# Design review: a minibinder against a MerR family regulator

This site asks a binder to cover hydrophobic side chains while accommodating the lysines and arginines beside them, whose charged tips are costly to remove from water. The target is a MerR family DNA-binding transcriptional regulator from Alphaproteobacteria, and the binder is a 71-residue, three-helix protein.

Target sequence: MTYTITDLATEFGVTPRALRFYEEKGMLAPERRGQARLYSKRDRARLKLILNGRDVGLTLYEIRTILDLYDGDAEGTARQYRHALGIFRRRMEAVKKLRDEAEAQLAKLETACRDFEGRLSPKAPKDDSVKPVGSKHKTRAA

Starting binder: MELEEIKEALKKVDPNNEFMVFLLEVRVVDILEKLKENGKDDEDNEEWRRAKKLLAKIEKRQREIAARKAQ

Structure prediction before any mutation:
């Protein structure tokens, strides 16, 4: 079972350039037949892991490390899980910090919105839009 | 022996842990490719049959996860 570059690009919604880039990084290993790249079922499975790692913001180095951790014994399996756990924990902490920063920004905007809304008349949606304000106007230079 | 470890890991994985399921898929496919390279890719080979069956279970788990996400 083999897949062309177009087969994988279409299935996973990625560009052929991205697939060639993953090959250059040693993450995929298609067989060459003339100028055509033939991706294996192994390449397809690895691509799924690559894309899901990218979706949560793992670096290509971290994803490659996860992909390369197989040594086939019980000690290797435990080492693989501990390494992946460390990678995921670090990314999770980074995401938590981004979340906290975004929540702080949202709170500032919500406060500003409430203040500006309070300056608009809650009874005024049917006002004539005529304002008894003096005609003085000064423009500030920032 | 490696297949039994993968089978047991699949039983214990959190049903929604996609990363573990993808990792197990890569391992089973590596076994299938090694068997194919050694000319053992036929239905008379017990390891081949067990690996193919385990891959089908993994693929089913992936479809179940995708279905839950669509809700």
């Amino acid at each position: 079972m083999t897949y062309t570059i177009t087969d994988l690009a279409t299935e996973f919604g990625v560009t052929p350039r991205a697939l060639r880039f993953y090959e250059e990084k040693g993450m995929l290993a298609p067989e060459r037949r003339g100028q055509a790249r033939l991706y294996s079922k192994r390449d397809r499975a690895r691509l799924k892991l690559i894309l899901n790692g990218r979706d949560v913001g793992l670096t290509l180095y971290e994803i490659r490390t996860i992909l390369d951790l197989y040594d086939g014994d019980a000690e290797g399996t435990a080492r693989q899980y501990r390494h992946a756990l460390g990678i995921f924990r670090r990314r999770m902490e980074a995401v938590k910090k981004l979340r906290d920063e975004a929540e702080a920004q949202l709170a500032k905007l919500e406060t500003a919105c409430r203040d500006f809304e309070g300056r608009l008349s809650p009874k005024a949606p049917k006002d004539d839009s005529v304002k008894p304000v003096g005609s003085k106007h000064k423009t500030r230079a920032a | 022996m490696e297949l039994e470890e993968i089978k047991e890991a699949l039983k214990k994985v959190d049903p929604n842990n996609e990363f573990m399921v993808f990792l197990l898929e890569v391992r089973v496919v590596d076994i299938l490719e090694k068997l194919k390279e050694n000319g053992k890719d036929d239905e008379d080979n017990e390891e081949w049959r067990r690996a193919k069956k385990l891959l089908a279970k993994i693929e089913k788990r992936q479809r179940e996860i995708a279905a839950r996400k669509a809700q």

Binder helix 2 supplies most of the starting interface. It runs from a hydrophobic region around target Leu49, Tyr81 and Phe88 toward a basic stretch that includes target Lys41, Arg42, Arg46 and Lys48. All structures and binding outcomes here are computed, not measured. Each mutant is made from the baseline, the best design at that point, and compared with it. Substitutions always refer to the binder.

## Helix 2 along the basic stretch and target Tyr70

Ala9→Gly/Val26→Ala/Val29→Glu/Asp30→Asn is a large predicted loss for binding. In the baseline, binder Val26 rests against target Ala45, Arg46 and Tyr70, binder Val29 against target Lys41 and Arg42, and binder Asp30 forms a salt bridge with that arginine. Binder Ala9, in helix 1, only grazes target Tyr81. The mutant cannot be placed reliably, and lost packing, lost charge pairing or a more flexible helix could each contribute.

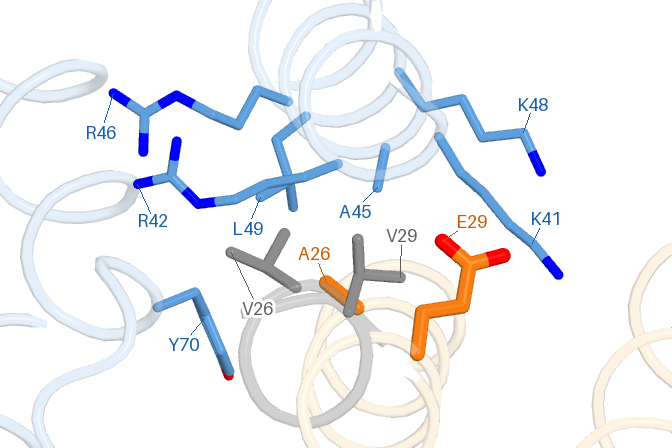
Val26→Ala and Val29→Glu near target Lys41, Arg42, Ala45, Arg46 and Tyr70, with old side chains gray, new ones orange and target residues blue. Here and below, any dashes link polar atoms that lie close in one sampled model; some don't hold up in repeat predictions, and the text doesn't count them.

With Asp14→Pro/Arg27→Glu/Glu59→Arg/Gln62→Glu, predicted binding goes down sharply. Binder Arg27 originally lies against target Tyr70, and binder Gln62, in helix 3, hydrogen-bonds to target Lys48. Binder Glu59 skims target Lys41, while the binder's loop residue Asp14 has no steady contact. No dependable complex emerges, and the four effects cannot be separated.

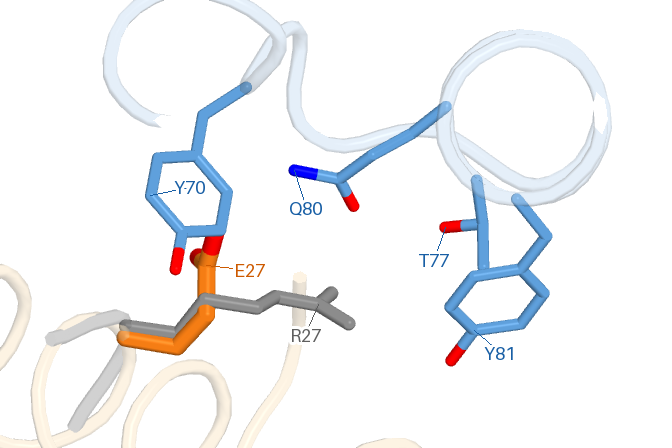
Arg27→Glu, overlaid on the earlier pose, with target Tyr70, Thr77, Gln80 and Tyr81.

After Val29→Gln, the binder is predicted to hold the target far more loosely than the baseline does. Valine's packing against target Lys41 and Arg42 gives way to an uncertain binding mode. Both basic residues have long hydrocarbon stems, which probably suit a nonpolar neighbour better than an amide.

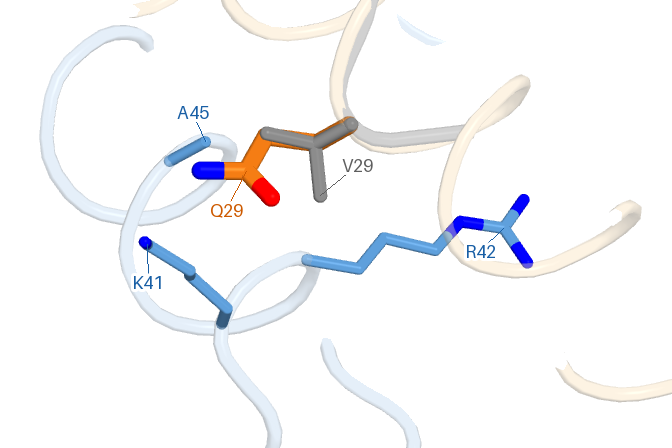
Val29→Gln, overlaid on the earlier pose, with target Lys41, Arg42 and Ala45.

Glu25→Leu/Val26→Phe/Arg27→Ser/Leu55→Trp, modelled against the target, shows a large loss in affinity. Leucine cannot keep binder Glu25's salt bridge to target Lys48, phenylalanine may crowd the space by target Ala45, and serine offers target Tyr70 less surface. Tryptophan adds bulk where helix 3 just reaches target Lys41. With no reliable structure for the mutant, these remain possibilities.

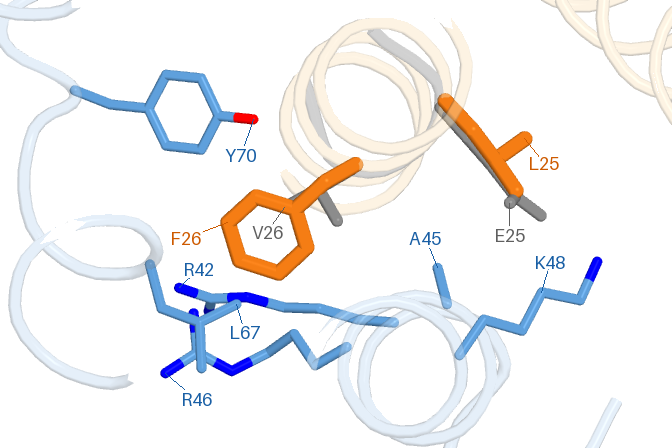
Val26→Phe and Glu25→Leu, overlaid on the earlier pose, with target Ala45, Arg46, Lys48 and Tyr70.

Val29→Glu alone leaves a much weaker binder in the prediction. An acid beside target Lys41 and Arg42 looks complementary, yet the mutant finds no settled position. Together with the glutamine result, this suggests that nonpolar packing matters more here than the neighbours' charge.

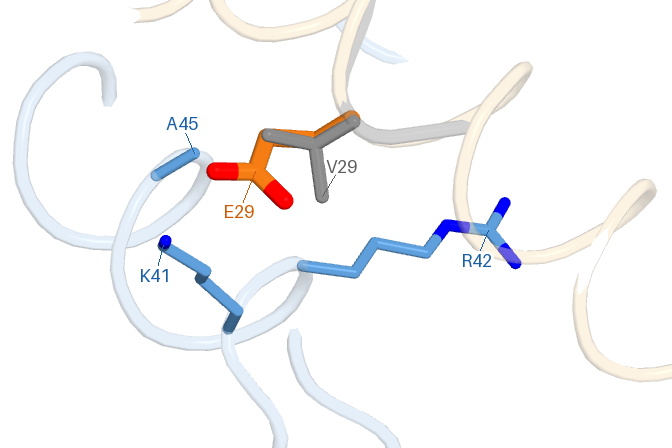
Val29→Glu, overlaid on the earlier pose, with target Lys41, Arg42 and Ala45.

The Lys36→His mutant looks like a long step backward for computed binding. Binder Lys36, farther along helix 2, only brushes target Met1, but the histidine version has no trustworthy placement. The contacts do not explain this result.

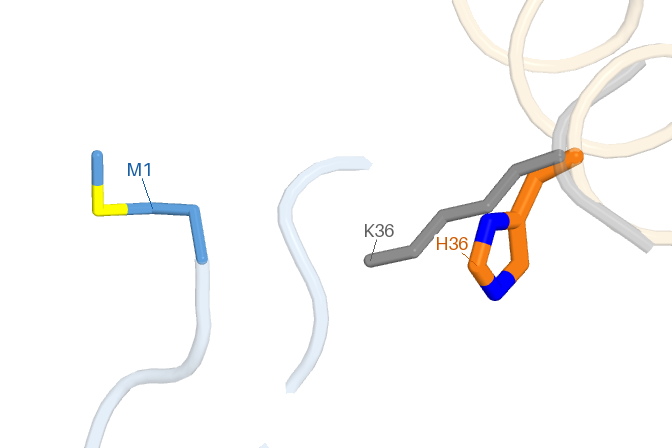
Lys36→His, overlaid on the earlier pose, with target Met1.

Arg27→Glu by itself is a large loss for predicted binding. Arginine can lay its long chain and flat, positive head against target Tyr70, whereas the glutamate mutant yields no well-defined complex. A shorter, negative side chain is plausibly a poor partner for that ring.

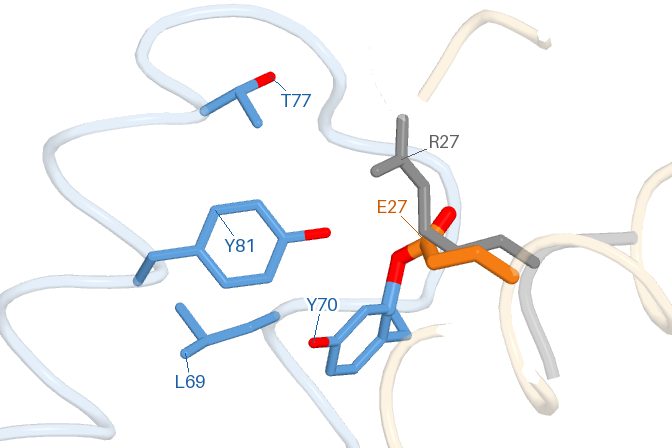
Arg27→Glu with target Leu69, Tyr70, Thr77 and Tyr81.

## Around target Lys48

With Phe22→Leu, predicted binding goes up. In helix 2, leucine touches the same target residues as phenylalanine: Lys48, Leu49 and Asn52. The smaller, branched side chain may fit that surface more comfortably, though the unchanged partners leave the reason open. This mutant becomes the baseline.

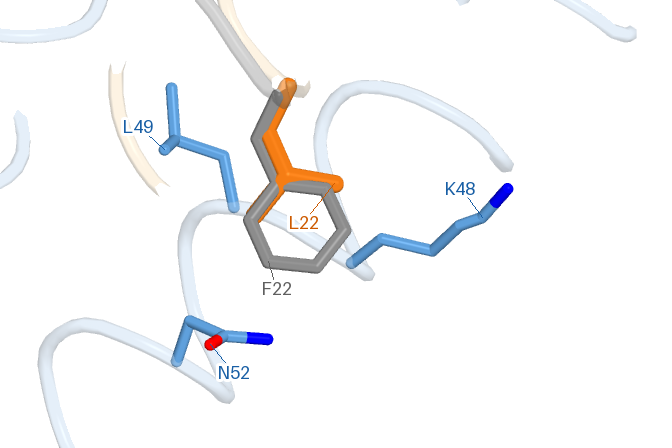
Phe22→Leu with target Lys48, Leu49 and Asn52.

After Glu25→Lys, the binder's expected grip is far looser than the baseline's. The substitution removes a salt bridge with target Lys48 and brings a positive charge to an already basic surface. Repulsion is a likely contributor, although the new arrangement is too uncertain to inspect.

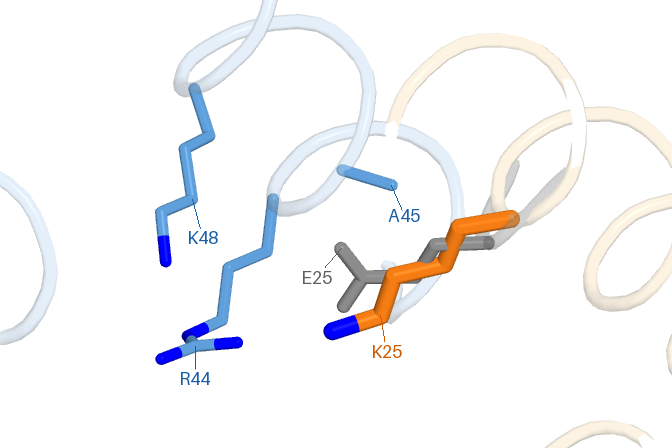
Glu25→Lys with target Arg44, Ala45 and Lys48.

## The surface between target Ala45 and Tyr70

Glu18→Ser/Val26→Pro/Arg27→Trp/Ala67→Lys, modelled against the target, shows essentially no change in affinity. Binder Ser18 gives up glutamate's hydrogen bond to target Asn52. Binder Pro26 keeps target Ala45 but trades Arg46 for Tyr70, which binder Trp27 contacts as arginine does. The backbone of binder Leu23 gains a hydrogen bond to that tyrosine, and binder position 67 still has no steady contact. Gains and losses may cancel, and the baseline stands.

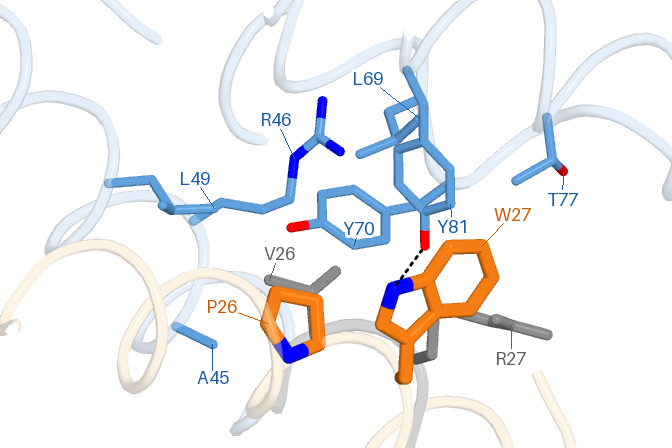
Arg27→Trp and Val26→Pro with target Ala45, Arg46, Leu49 and Tyr70.

Arg27→Tyr/Val29→Tyr/Leu55→Arg/Gln62→Ile makes a stronger predicted binder. Binder Tyr27 stays on target Tyr70, while binder Tyr29 retains target Lys41 and Arg42 and extends to Ala45, as a broad ring might. In helix 3, binder Arg55 puts a like charge near target Lys41, and binder position 62 remains at the fringe of target Lys48.

Elsewhere, binder Phe19 exchanges target Val56 for Leu49 and Ile66, binder Val26 also reaches target Leu49, and binder Glu25 loses its packing against target Lys48. Helix 2 may be seated better, but no single substitution can take the credit. All four are carried forward.

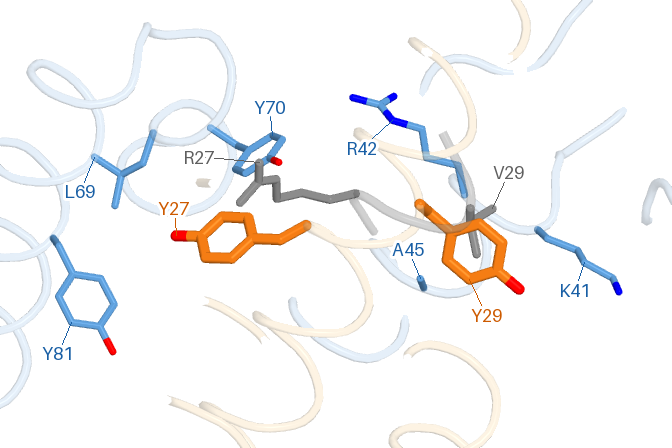
Val29→Tyr and Arg27→Tyr with target Lys41, Arg42, Ala45 and Tyr70.

## The binder's N-terminus

Frankly, the Met1→Phe mutant looks like a major setback for predicted binding. Both side chains lie against target Tyr70 and Thr77, but the backbone hydrogen bond from binder Met1 to that tyrosine disappears. The rigid ring may displace a backbone that flexible methionine leaves well positioned.

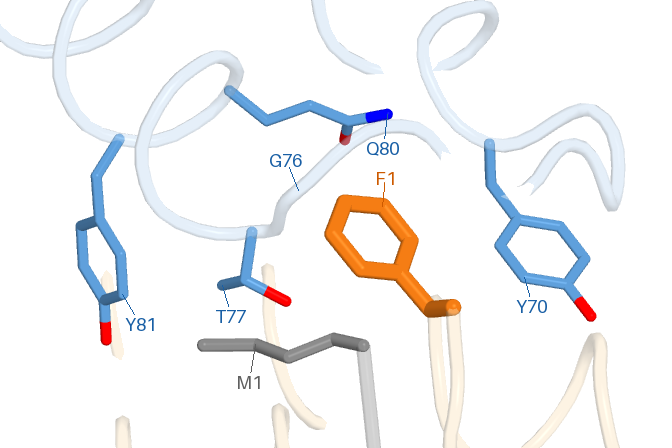
Met1→Phe with target Tyr70, Thr77, Gln80 and Tyr81.

## Helix 2 across target Leu49, Leu67 and Tyr70

Ile6→Ala/Glu18→Val/Val26→Ser/Ile31→Trp is a heavy loss for modelled binding. Valine cannot reproduce binder Glu18's hydrogen bond to target Asn52, and serine puts a small polar group where binder Val26 meets target Ala45, Arg46, Leu49 and Leu67. Binder Ile6 and Ile31 lack steady target contacts but may support the fold. The mutant has no clear docking position, and the cause stays unresolved.

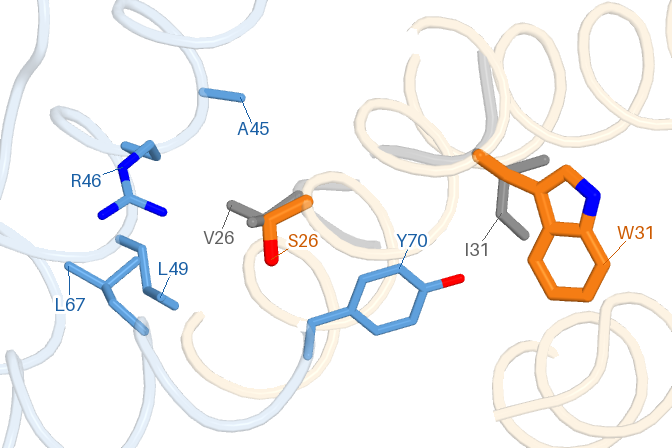
Val26→Ser and Ile31→Trp, overlaid on the earlier pose, with target Ala45, Arg46, Leu49, Leu67 and Tyr70.

With Leu23→Arg/Val26→Ala/Tyr29→Ser/Lys34→His, computed binding drops steeply. Arginine introduces a charge where binder Leu23 covers target Leu49 and Ile66. Alanine and serine shrink two side chains that meet target Ala45, while binder Lys34 has no steady partner in this baseline. Eroded hydrophobic packing is a reasonable inference, but no credible complex is available to check it.

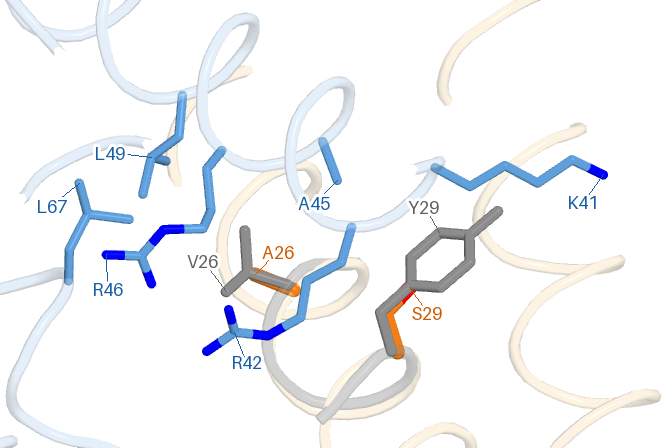
Val26→Ala and Tyr29→Ser, overlaid on the earlier pose, with target Lys41, Arg42, Ala45, Leu49 and Leu67.

Tyr27→Asn leaves the design a stronger binder by prediction. Asparagine keeps the contact with target Tyr70 and adds a hydrogen bond to target Gln80. Binder Leu23 now also meets that glutamine, and binder Glu2 meets target Gly72. A compact, neutral amide seems to suit this partly polar edge, and it joins the baseline.

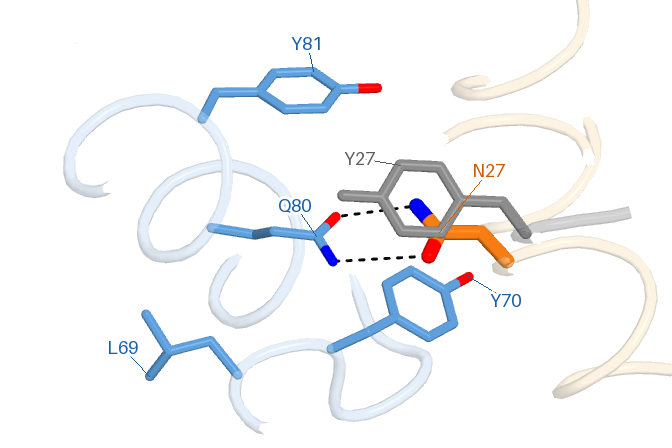
Tyr27→Asn with target Leu69, Tyr70, Gln80 and Tyr81.

Val26→Gln, evaluated against the target, gives a large loss in predicted affinity. Glutamine hydrogen-bonds to target Arg46 and still touches Leu67, and the backbone of binder Phe19 gains a hydrogen bond to target Asn52. However, valine's contacts with target Ala45 and Leu49 vanish. The new bonds apparently do not repay that lost nonpolar packing.

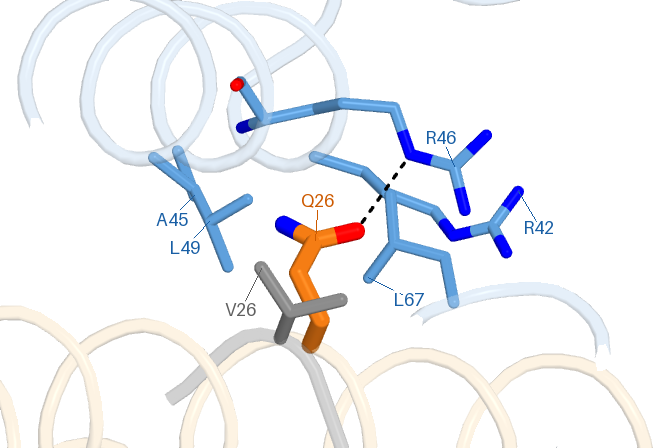
Val26→Gln with target Arg42, Ala45, Arg46, Leu49 and Leu67.

## The whole interface

The best design is Phe22→Leu/Arg27→Asn/Val29→Tyr/Leu55→Arg/Gln62→Ile. It is predicted to bind far better than the start, with a confidently modelled interface.

Final binder: MELEEIKEALKKVDPNNEFMVLLLEVNVYDILEKLKENGKDDEDNEEWRRAKKLRAKIEKRIREIAARKAQ

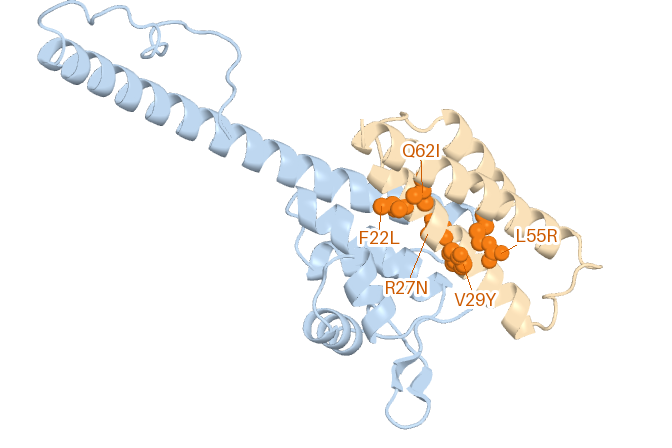
The final complex, with the target pale blue, the binder pale orange and side chains that differ from the start as orange spheres.

The predictions favor a helix 2 with a hydrophobic face, formed by binder Phe19, Leu22, Leu23 and Val26 around target Leu49, with binder Met20 on target Tyr81. On the binder, leucine is preferred to phenylalanine at 22, a compact nonpolar residue suits 26, and asparagine is preferred to tyrosine at 27. Position 29 appears to need packing surface, from valine or tyrosine.

Acidic side chains border that face, pairing binder Glu18, Glu25 and Asp30 with target Asn52, Lys48 and Arg42, respectively. The predictions argue against binder glutamine at 26 or 29, glutamate at 27 or 29, lysine at 25, phenylalanine at 1 and, for unclear reasons, histidine at 36. Even beside the target's basic residues, they favor keeping nonpolar packing over trading it for an extra charge or hydrogen bond.